# Designing a minibinder for a bacterial YdhG-like domain-containing protein

Target sequence: MSLSDQIEQYLASVPEPKQTDLRALYALVSELLPGGQRWFFDGLDASGKVVSNPNIGFGAYQKAYADGTVKPFYQIGISANATGLSVYVMGIDDRRYLPGKYSGTIGKANVTGYCVKFRALKDVHIDVLTNLLRDGLAHSSRCS

Starting binder sequence: NNISLEEILRALRRFLKRKGVSEEDARDLLNRFHEMYEIFIEDGFDYSDEEDRKELNFIIDHEFSPKDAKLLKEFLEEFFSQ

Predicted complex (target, then binder):
């Protein structure tokens, strides 16, 4: 099954009204990263049990780990779960940066480290979320 | 549950020693786990809640190398099953 088929199957599997919001997030990030790489993680362990939220990734940067490992990973991730939607903004070293800058203005969302969590898109100020995404992309695009 | 972060860290140190992780690597992993916990784990976190557990697993997978993430998830399953 192709990557685009996996992503569409995942989007279609999300119940409404979350599916509409997730597709809107997909479109938003696609617009910010036209032509960027796509990723899909199904969240399964070796036995086929779902142990992590499935997620769609956008873009690519060289993610460095403390043990010296460097591997490609996505710049932005999105997922749906039982309580709402998650946006993952990768590549910012300071885990206090996003909460400090955006928590006060983003609306009804929880911002911790690189995670932005909210129940529905109508609960967040979309202009603030868009600026947060642009800010994250600027960080991860600099390879720092 | 009122299990303190200190109790979790002590148990993790013993777990890593049992798994043959060097003292230097174990200290580094403990420090990084401590930092992750302080940044991402909110009051009211409950490992028995499926959503909380799935989110913690996601964070571990992105904060740690695949090898270290596997060790930490194994530890957490062991620690919280008691």

All structures and binding outcomes here are model predictions, not experimental findings.

## Round 1: S65D

Problem: Will S65D let the binder engage the target more strongly?

Solution: Yes, more strongly, the model predicts. The binder's loop residue Ser65 hydrogen-bonds to target Asp67, whereas Asp65 packs against target Tyr65 and Asp67. The added packing may help, but two negative charges now sit together, so the contacts explain the gain poorly. S65D is carried forward.

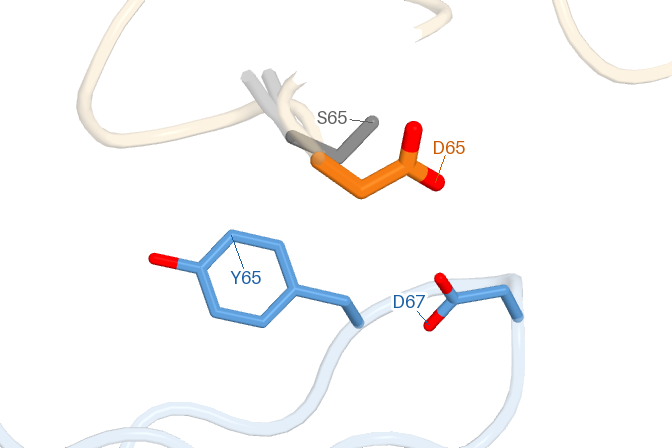
S65D beside target Tyr65 and Asp67, with the old side chain gray, the new one orange and target residues blue. Here and below, any dashes link polar atoms that lie close in one sampled model; the text follows the consensus of the predictions, so the two can differ.

## Round 2: R32K, M36F, D65R, E77V

Problem: True or false: compared with the best design so far, R32K, M36F, D65R and E77V change binding very little.

Solution: False; predicted binding deteriorates sharply. Arg65 might seem a natural partner for target Asp67, but the model cannot place this binder confidently, so no single substitution can be blamed.

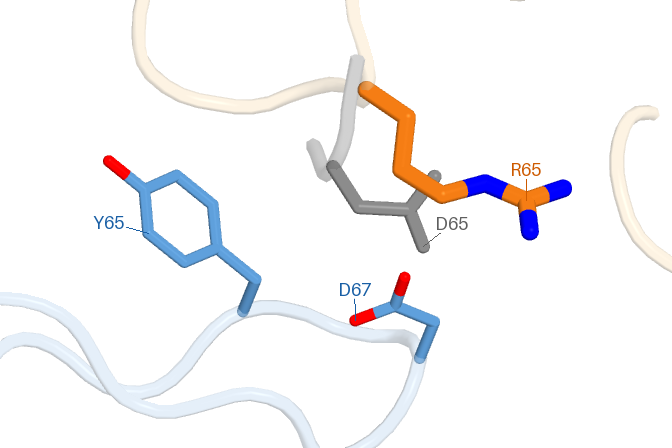
D65R with target Tyr65 and Asp67.

## Round 3: K54L, F58I, D61M, D65S

Problem: Could K54L, F58I, D61M and D65S weaken the interaction?

Solution: Unlikely; they should strengthen it greatly. In helix 3, Leu54 gives up lysine's hydrogen bond to target Asn53 and packs along target Val51, Ser52 and Asn53. Ile58 keeps target Tyr88, exchanging Phe73 and Tyr74 for Ser52. Position 61, previously unengaged, gains a backbone hydrogen bond to target Lys71, and Ser65 recovers its bond to target Asp67.

Replacing charges with nonpolar surface plausibly helps, though the credit is shared. This becomes the best design so far.

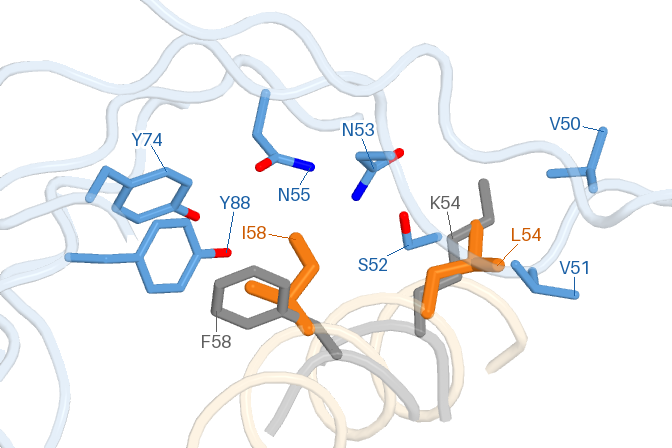
F58I and K54L with target Val51, Ser52, Asn53 and Tyr88.

## Round 4: E51A, N57D, E63R, E77K

Problem: Do E51A, N57D, E63R and E77K make the binder stick better?

Solution: No, they make predicted binding much worse. Ala51 loses the hydrogen bond to target Asn53, and Asp57 bonds to target Ser52 instead of the Val51 backbone. The charge reversals in helices 3 and 4 break salt bridges to target Arg95 and Lys49, a likely cost. The round 3 design stays.

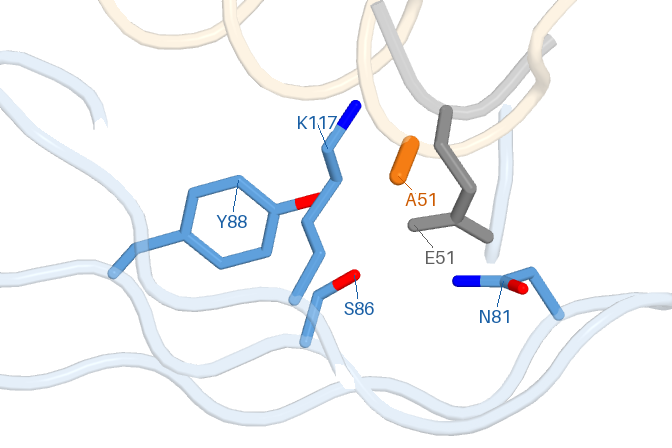
E51A with target Asn81, Ser86, Tyr88 and Lys117, the old binder laid onto the new pose.

## Round 5: H62F

Problem: Say we engineer H62F into the binder. Gain, loss, or no real change?

Solution: A predicted loss, so His62 stays. This helix 3 histidine hydrogen-bonds to target Tyr61 and packs against Tyr61, Lys63, Phe73 and Met90. Phenylalanine keeps the last two contacts and a backbone bond to target Tyr65, but its ring lacks polar atoms. The site seems to reward a ring that also hydrogen-bonds.

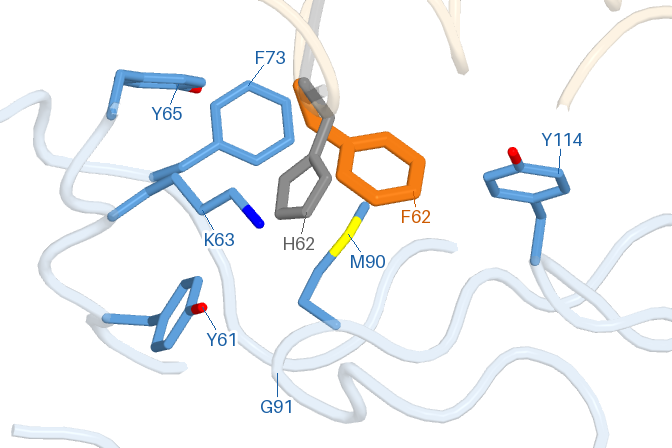
H62F with target Tyr61, Lys63, Phe73 and Met90.

## Round 6: H62F, K73L

Problem: Would H62F together with K73L make the binder better?

Solution: Probably not; it looks worse in the model. Position 73, in helix 4, makes no lasting target contact with either side chain. Phe62 now reaches target Tyr88 and Tyr114 but again lacks the Tyr61 hydrogen bond, which the extra packing apparently cannot replace.

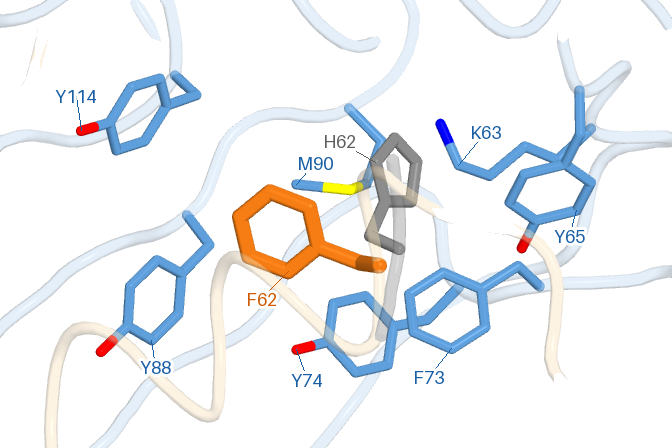
H62F with target Phe73, Tyr88, Met90 and Tyr114.

## Round 7: M36Y, F64W

Problem: Will M36Y and F64W let the binder engage the target more strongly?

Solution: No, far less strongly, by prediction. In helix 2, Met36 rests on target Tyr114; Tyr36 instead packs against and hydrogen-bonds to target Arg95, while the binder's Ile39 also loses Tyr114. Loop position 64 only grazes the target either way. Disturbed packing around Tyr114 may be responsible.

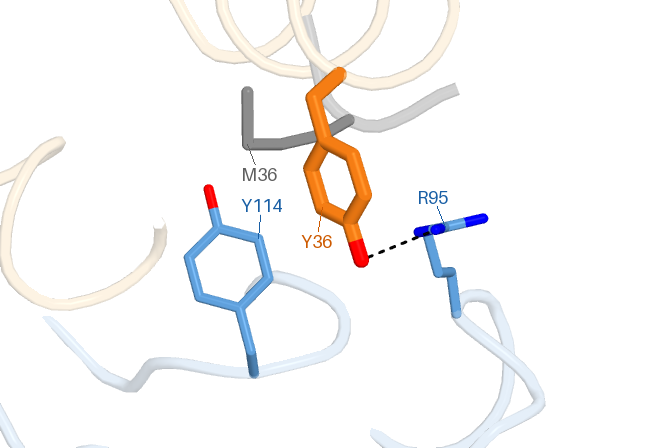
M36Y with target Arg95 and Tyr114.

## Round 8: D43L, S65W

Problem: True or false: D43L and S65W change binding very little.

Solution: False; predicted binding deteriorates greatly. Leu43, in helix 2, keeps target Thr112 and adds Asn110 and Cys115. Trp65 reaches target Thr69 but forfeits the Asp67 hydrogen bond. The binder's Phe40 and Glu51 also lose contacts, suggesting that the added bulk shifts the fit.

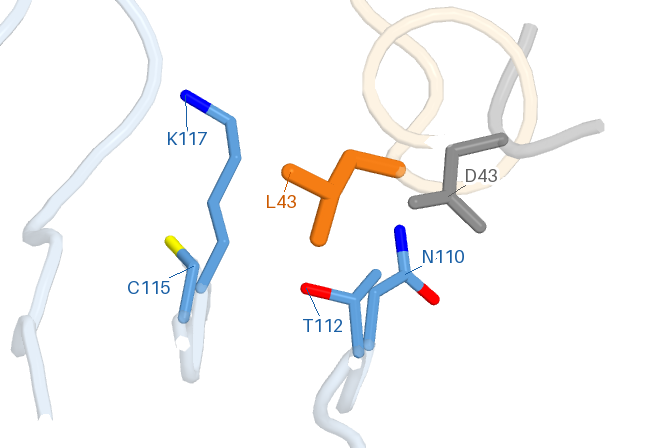
D43L with target Asn110, Thr112 and Cys115.

## Round 9: E51P, S65T

Problem: Could E51P and S65T weaken the interaction?

Solution: Yes, they likely weaken it. Pro51 still touches target Ala82 but loses the hydrogen bond to Asn53, and proline can strain a helix. Thr65 keeps target Tyr65 yet, despite its hydroxyl, no longer bonds to Asp67. Either change could contribute.

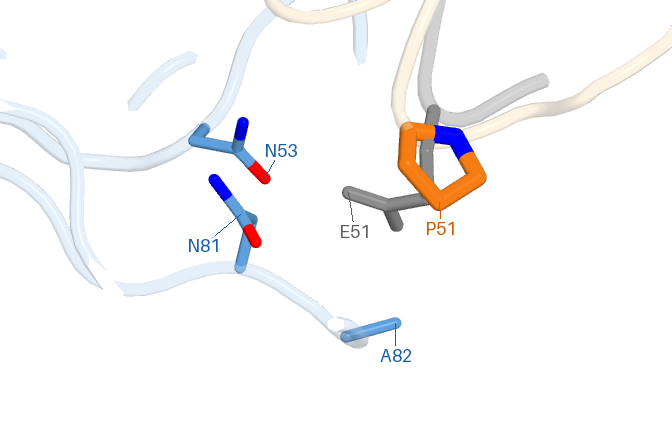
E51P with target Asn53, Asn81 and Ala82.

## Round 10: E35Q, E42Y

Problem: Do E35Q and E42Y make the binder stick better?

Solution: No, they make predicted binding worse. Both lie in helix 2, where position 35 only brushes target Arg95 before and after. Tyr42 trades glutamate's salt bridge with target Arg96 for packing on Asn110 and Lys117, probably a poor exchange.

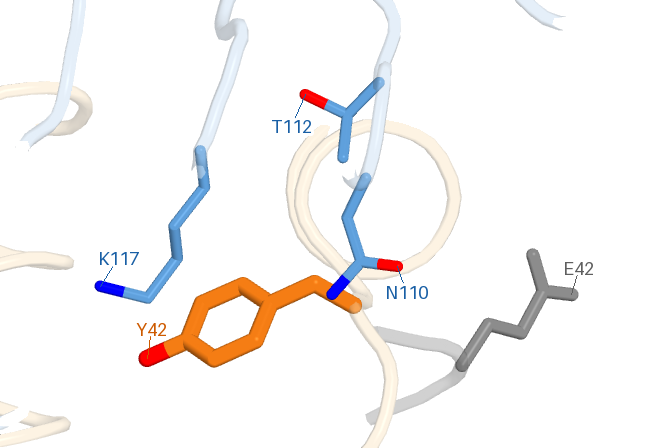
E42Y with target Asn110, Thr112 and Lys117, the old binder laid onto the new pose.

## Round 11: I59Y

Problem: Say we introduce I59Y. Gain, loss, or no real change?

Solution: A large predicted loss. Ile59, in helix 3, packs against target Tyr88 and Tyr114. Tyrosine keeps Tyr114 and hydrogen-bonds to target Arg95 but leaves Tyr88, while the binder's Met36 and Ile39 both lose Tyr114. The larger ring probably crowds a cluster that suits compact isoleucine.

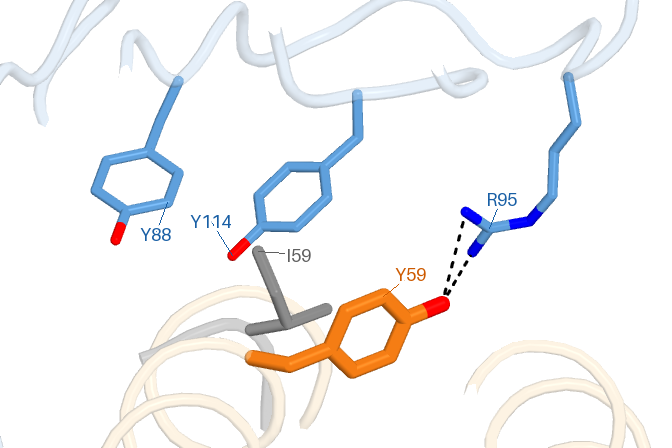
I59Y with target Tyr88, Arg95 and Tyr114.

## Round 12: D28E, L54I, E55D, F64Y

Problem: Would D28E, L54I, E55D and F64Y make the binder better?

Solution: Probably not; the model rates it much worse. Positions 28 and 64 remain peripheral. In helix 3, Ile54 loses target Val51, while Asp55 keeps the salt bridge to target Lys117 and adds a hydrogen bond to Tyr88. These modest contact changes do not explain so large a drop.

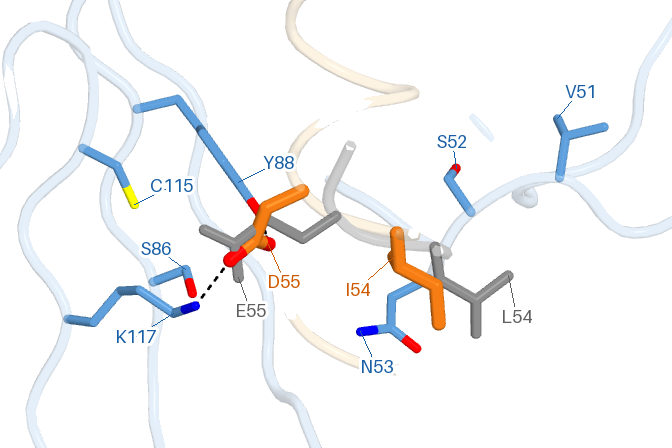
E55D and L54I with target Val51, Ser52, Tyr88 and Lys117.

## Round 13: M36L, D43Q

Problem: Will M36L and D43Q let the binder engage the target more strongly?

Solution: No, less strongly, the model predicts. Gln43 keeps target Thr112 and adds a backbone hydrogen bond to Asn110, but Leu36 loses target Tyr114. Methionine's longer, flexible chain may reach that ring more easily.

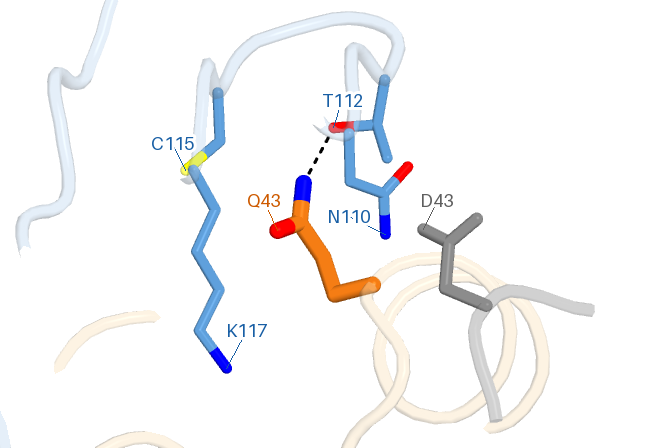
D43Q with target Asn110 and Thr112.

## Round 14: I58F, M61F

Problem: True or false: I58F and M61F change binding very little.

Solution: False; predicted binding deteriorates steeply. Phe58 adds contacts with target Asn55 and Tyr74, while Phe61 touches target Phe41 but loses the backbone bond to Lys71. The binder's Met36 and Ile39 lose target Tyr114, so two added rings on helix 3 may displace helix 2.

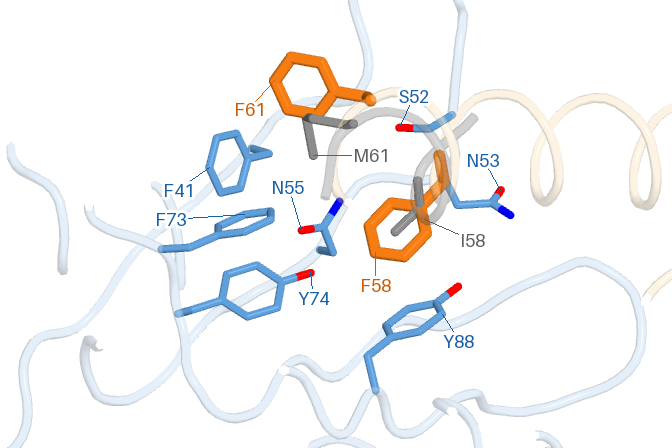
I58F and M61F with target Phe41, Asn55, Tyr74 and Tyr88.

## Round 15: L54K, E63I

Problem: Could L54K and E63I weaken the interaction?

Solution: Yes, they likely weaken it severely, and the model finds no reliable binding arrangement. Lys54 returns a charge to the position facing target Val51, and Ile63 cannot form a salt bridge with target Arg95. Both are plausible but unconfirmed causes.

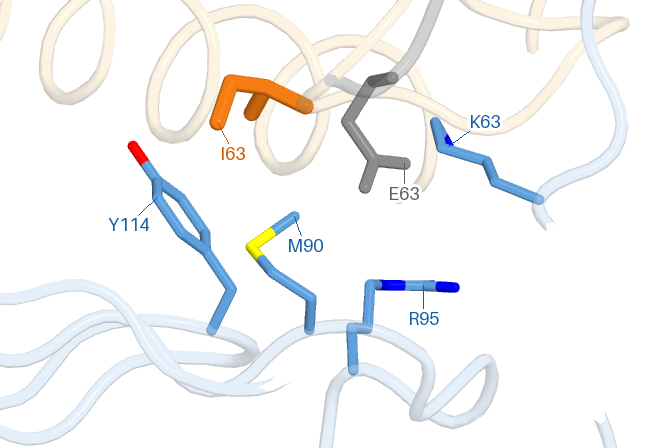
E63I with target Arg95 and Tyr114.

## Round 16: I39L, F40Y, E42Q, E51I

Problem: Do I39L, F40Y, E42Q and E51I make the binder stick better?

Solution: No, they make predicted binding far worse. In helix 2, Leu39 keeps target Arg95 but loses Tyr114, which Tyr40 still touches. Neutral Gln42 loses the salt bridge to target Arg96, and Ile51 packs on target Asn81 without bonding to Asn53. These losses probably accumulate.

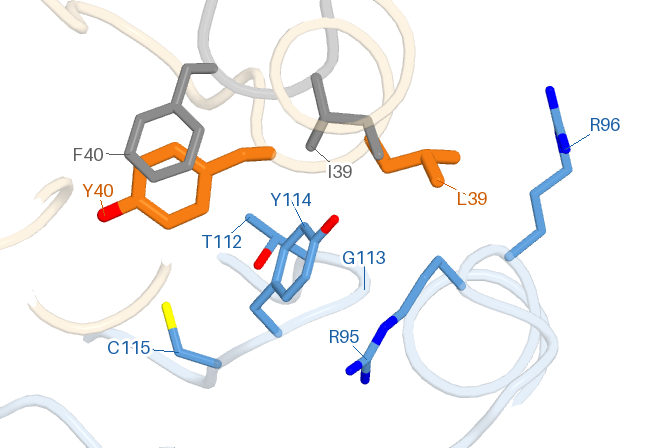
I39L and F40Y with target Arg95 and Tyr114.

## Round 17: N57F, F64L, S65Y, P66Q

Problem: Say we introduce N57F, F64L, S65Y and P66Q. Gain, loss, or no real change?

Solution: A large predicted loss, with the binder's placement left uncertain. The original Asn57, Ser65 and Pro66 contact the target's Val51 backbone, Asp67 and Lys71, respectively. Rebuilding the loop and the start of helix 4 may unsettle this region, but no cause is isolated.

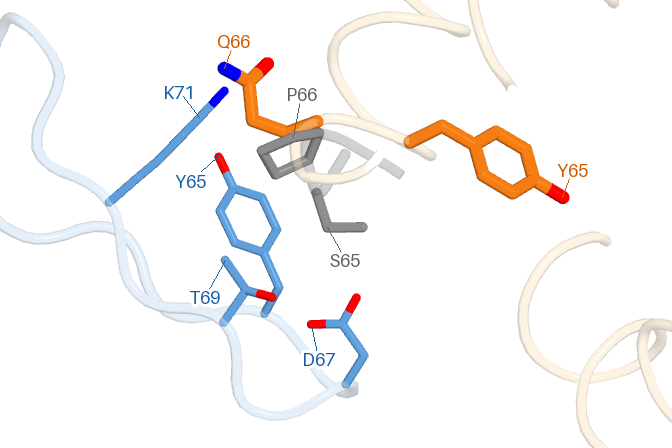
P66Q and S65Y with target Tyr65, Asp67, Thr69 and Lys71, the variant laid onto the earlier design's pose.

## Round 18: L54F, E63D

Problem: Would L54F and E63D make the binder better?

Solution: Probably, yes; predicted binding improves. Phe54 keeps leucine's contacts and extends to target Val50. The shorter Asp63 loses target Tyr114 but preserves the Arg95 salt bridge. Broader coverage of the target's valine-bearing loop may explain the gain, though neither substitution is tested alone. Both are kept.

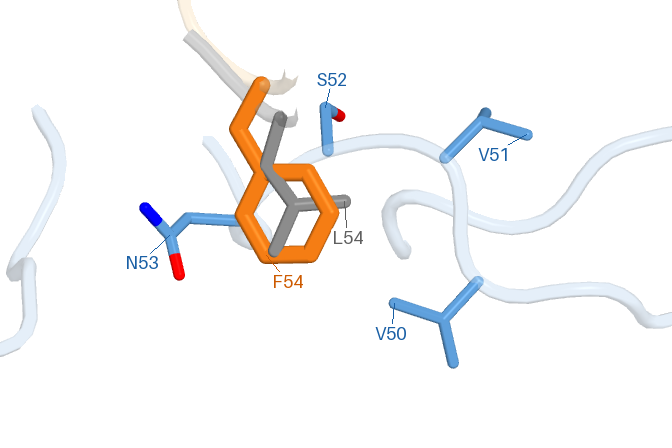
L54F with target Val50, Val51, Ser52 and Asn53.

## The resulting design

The round 18 design is the overall best, predicted to bind far better than the start and with a confidently modelled interface. Its net substitutions are K54F, F58I, D61M and E63D.

Final binder sequence: NNISLEEILRALRRFLKRKGVSEEDARDLLNRFHEMYEIFIEDGFDYSDEEDRFELNIIIMHDFSPKDAKLLKEFLEEFFSQ

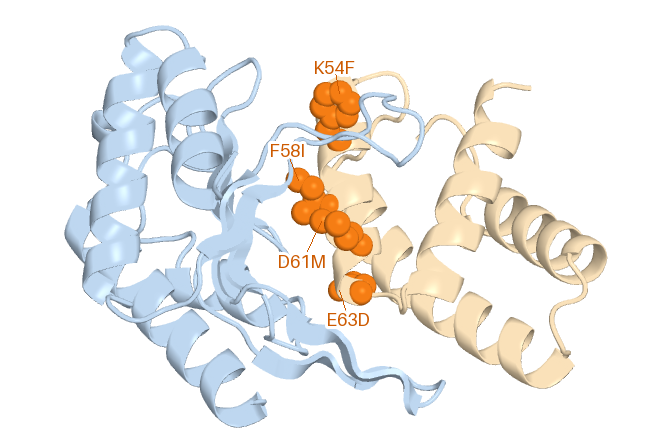
The final complex, with the target pale blue, the binder pale orange and side chains that differ from the start as orange spheres.

## What this target wants from a binder

The predictions favor a largely nonpolar face on helix 3: Phe54 along the target's Val50 to Asn53 loop, compact Ile58 and Ile59 against target Tyr88, and flexible Met61 against target Phe41 and Phe73. The binder's Ile39, Phe40 and Ile59 gather around target Tyr114. Position 62 favors histidine, which both packs and hydrogen-bonds to target Tyr61.

Around this core, the favored design places acids at 42, 55, 63 and 77, facing target Arg96, Lys117, Arg95 and Lys49. Glu51 bonds to target Asn53, and a small residue, serine or in one background aspartate, suits position 65.

The predictions argue most directly against tyrosine at 59 and phenylalanine at 62. Evidence from combined substitutions also discourages removing those salt bridges, disturbing the packing around target Tyr114, or putting bulky side chains at 65.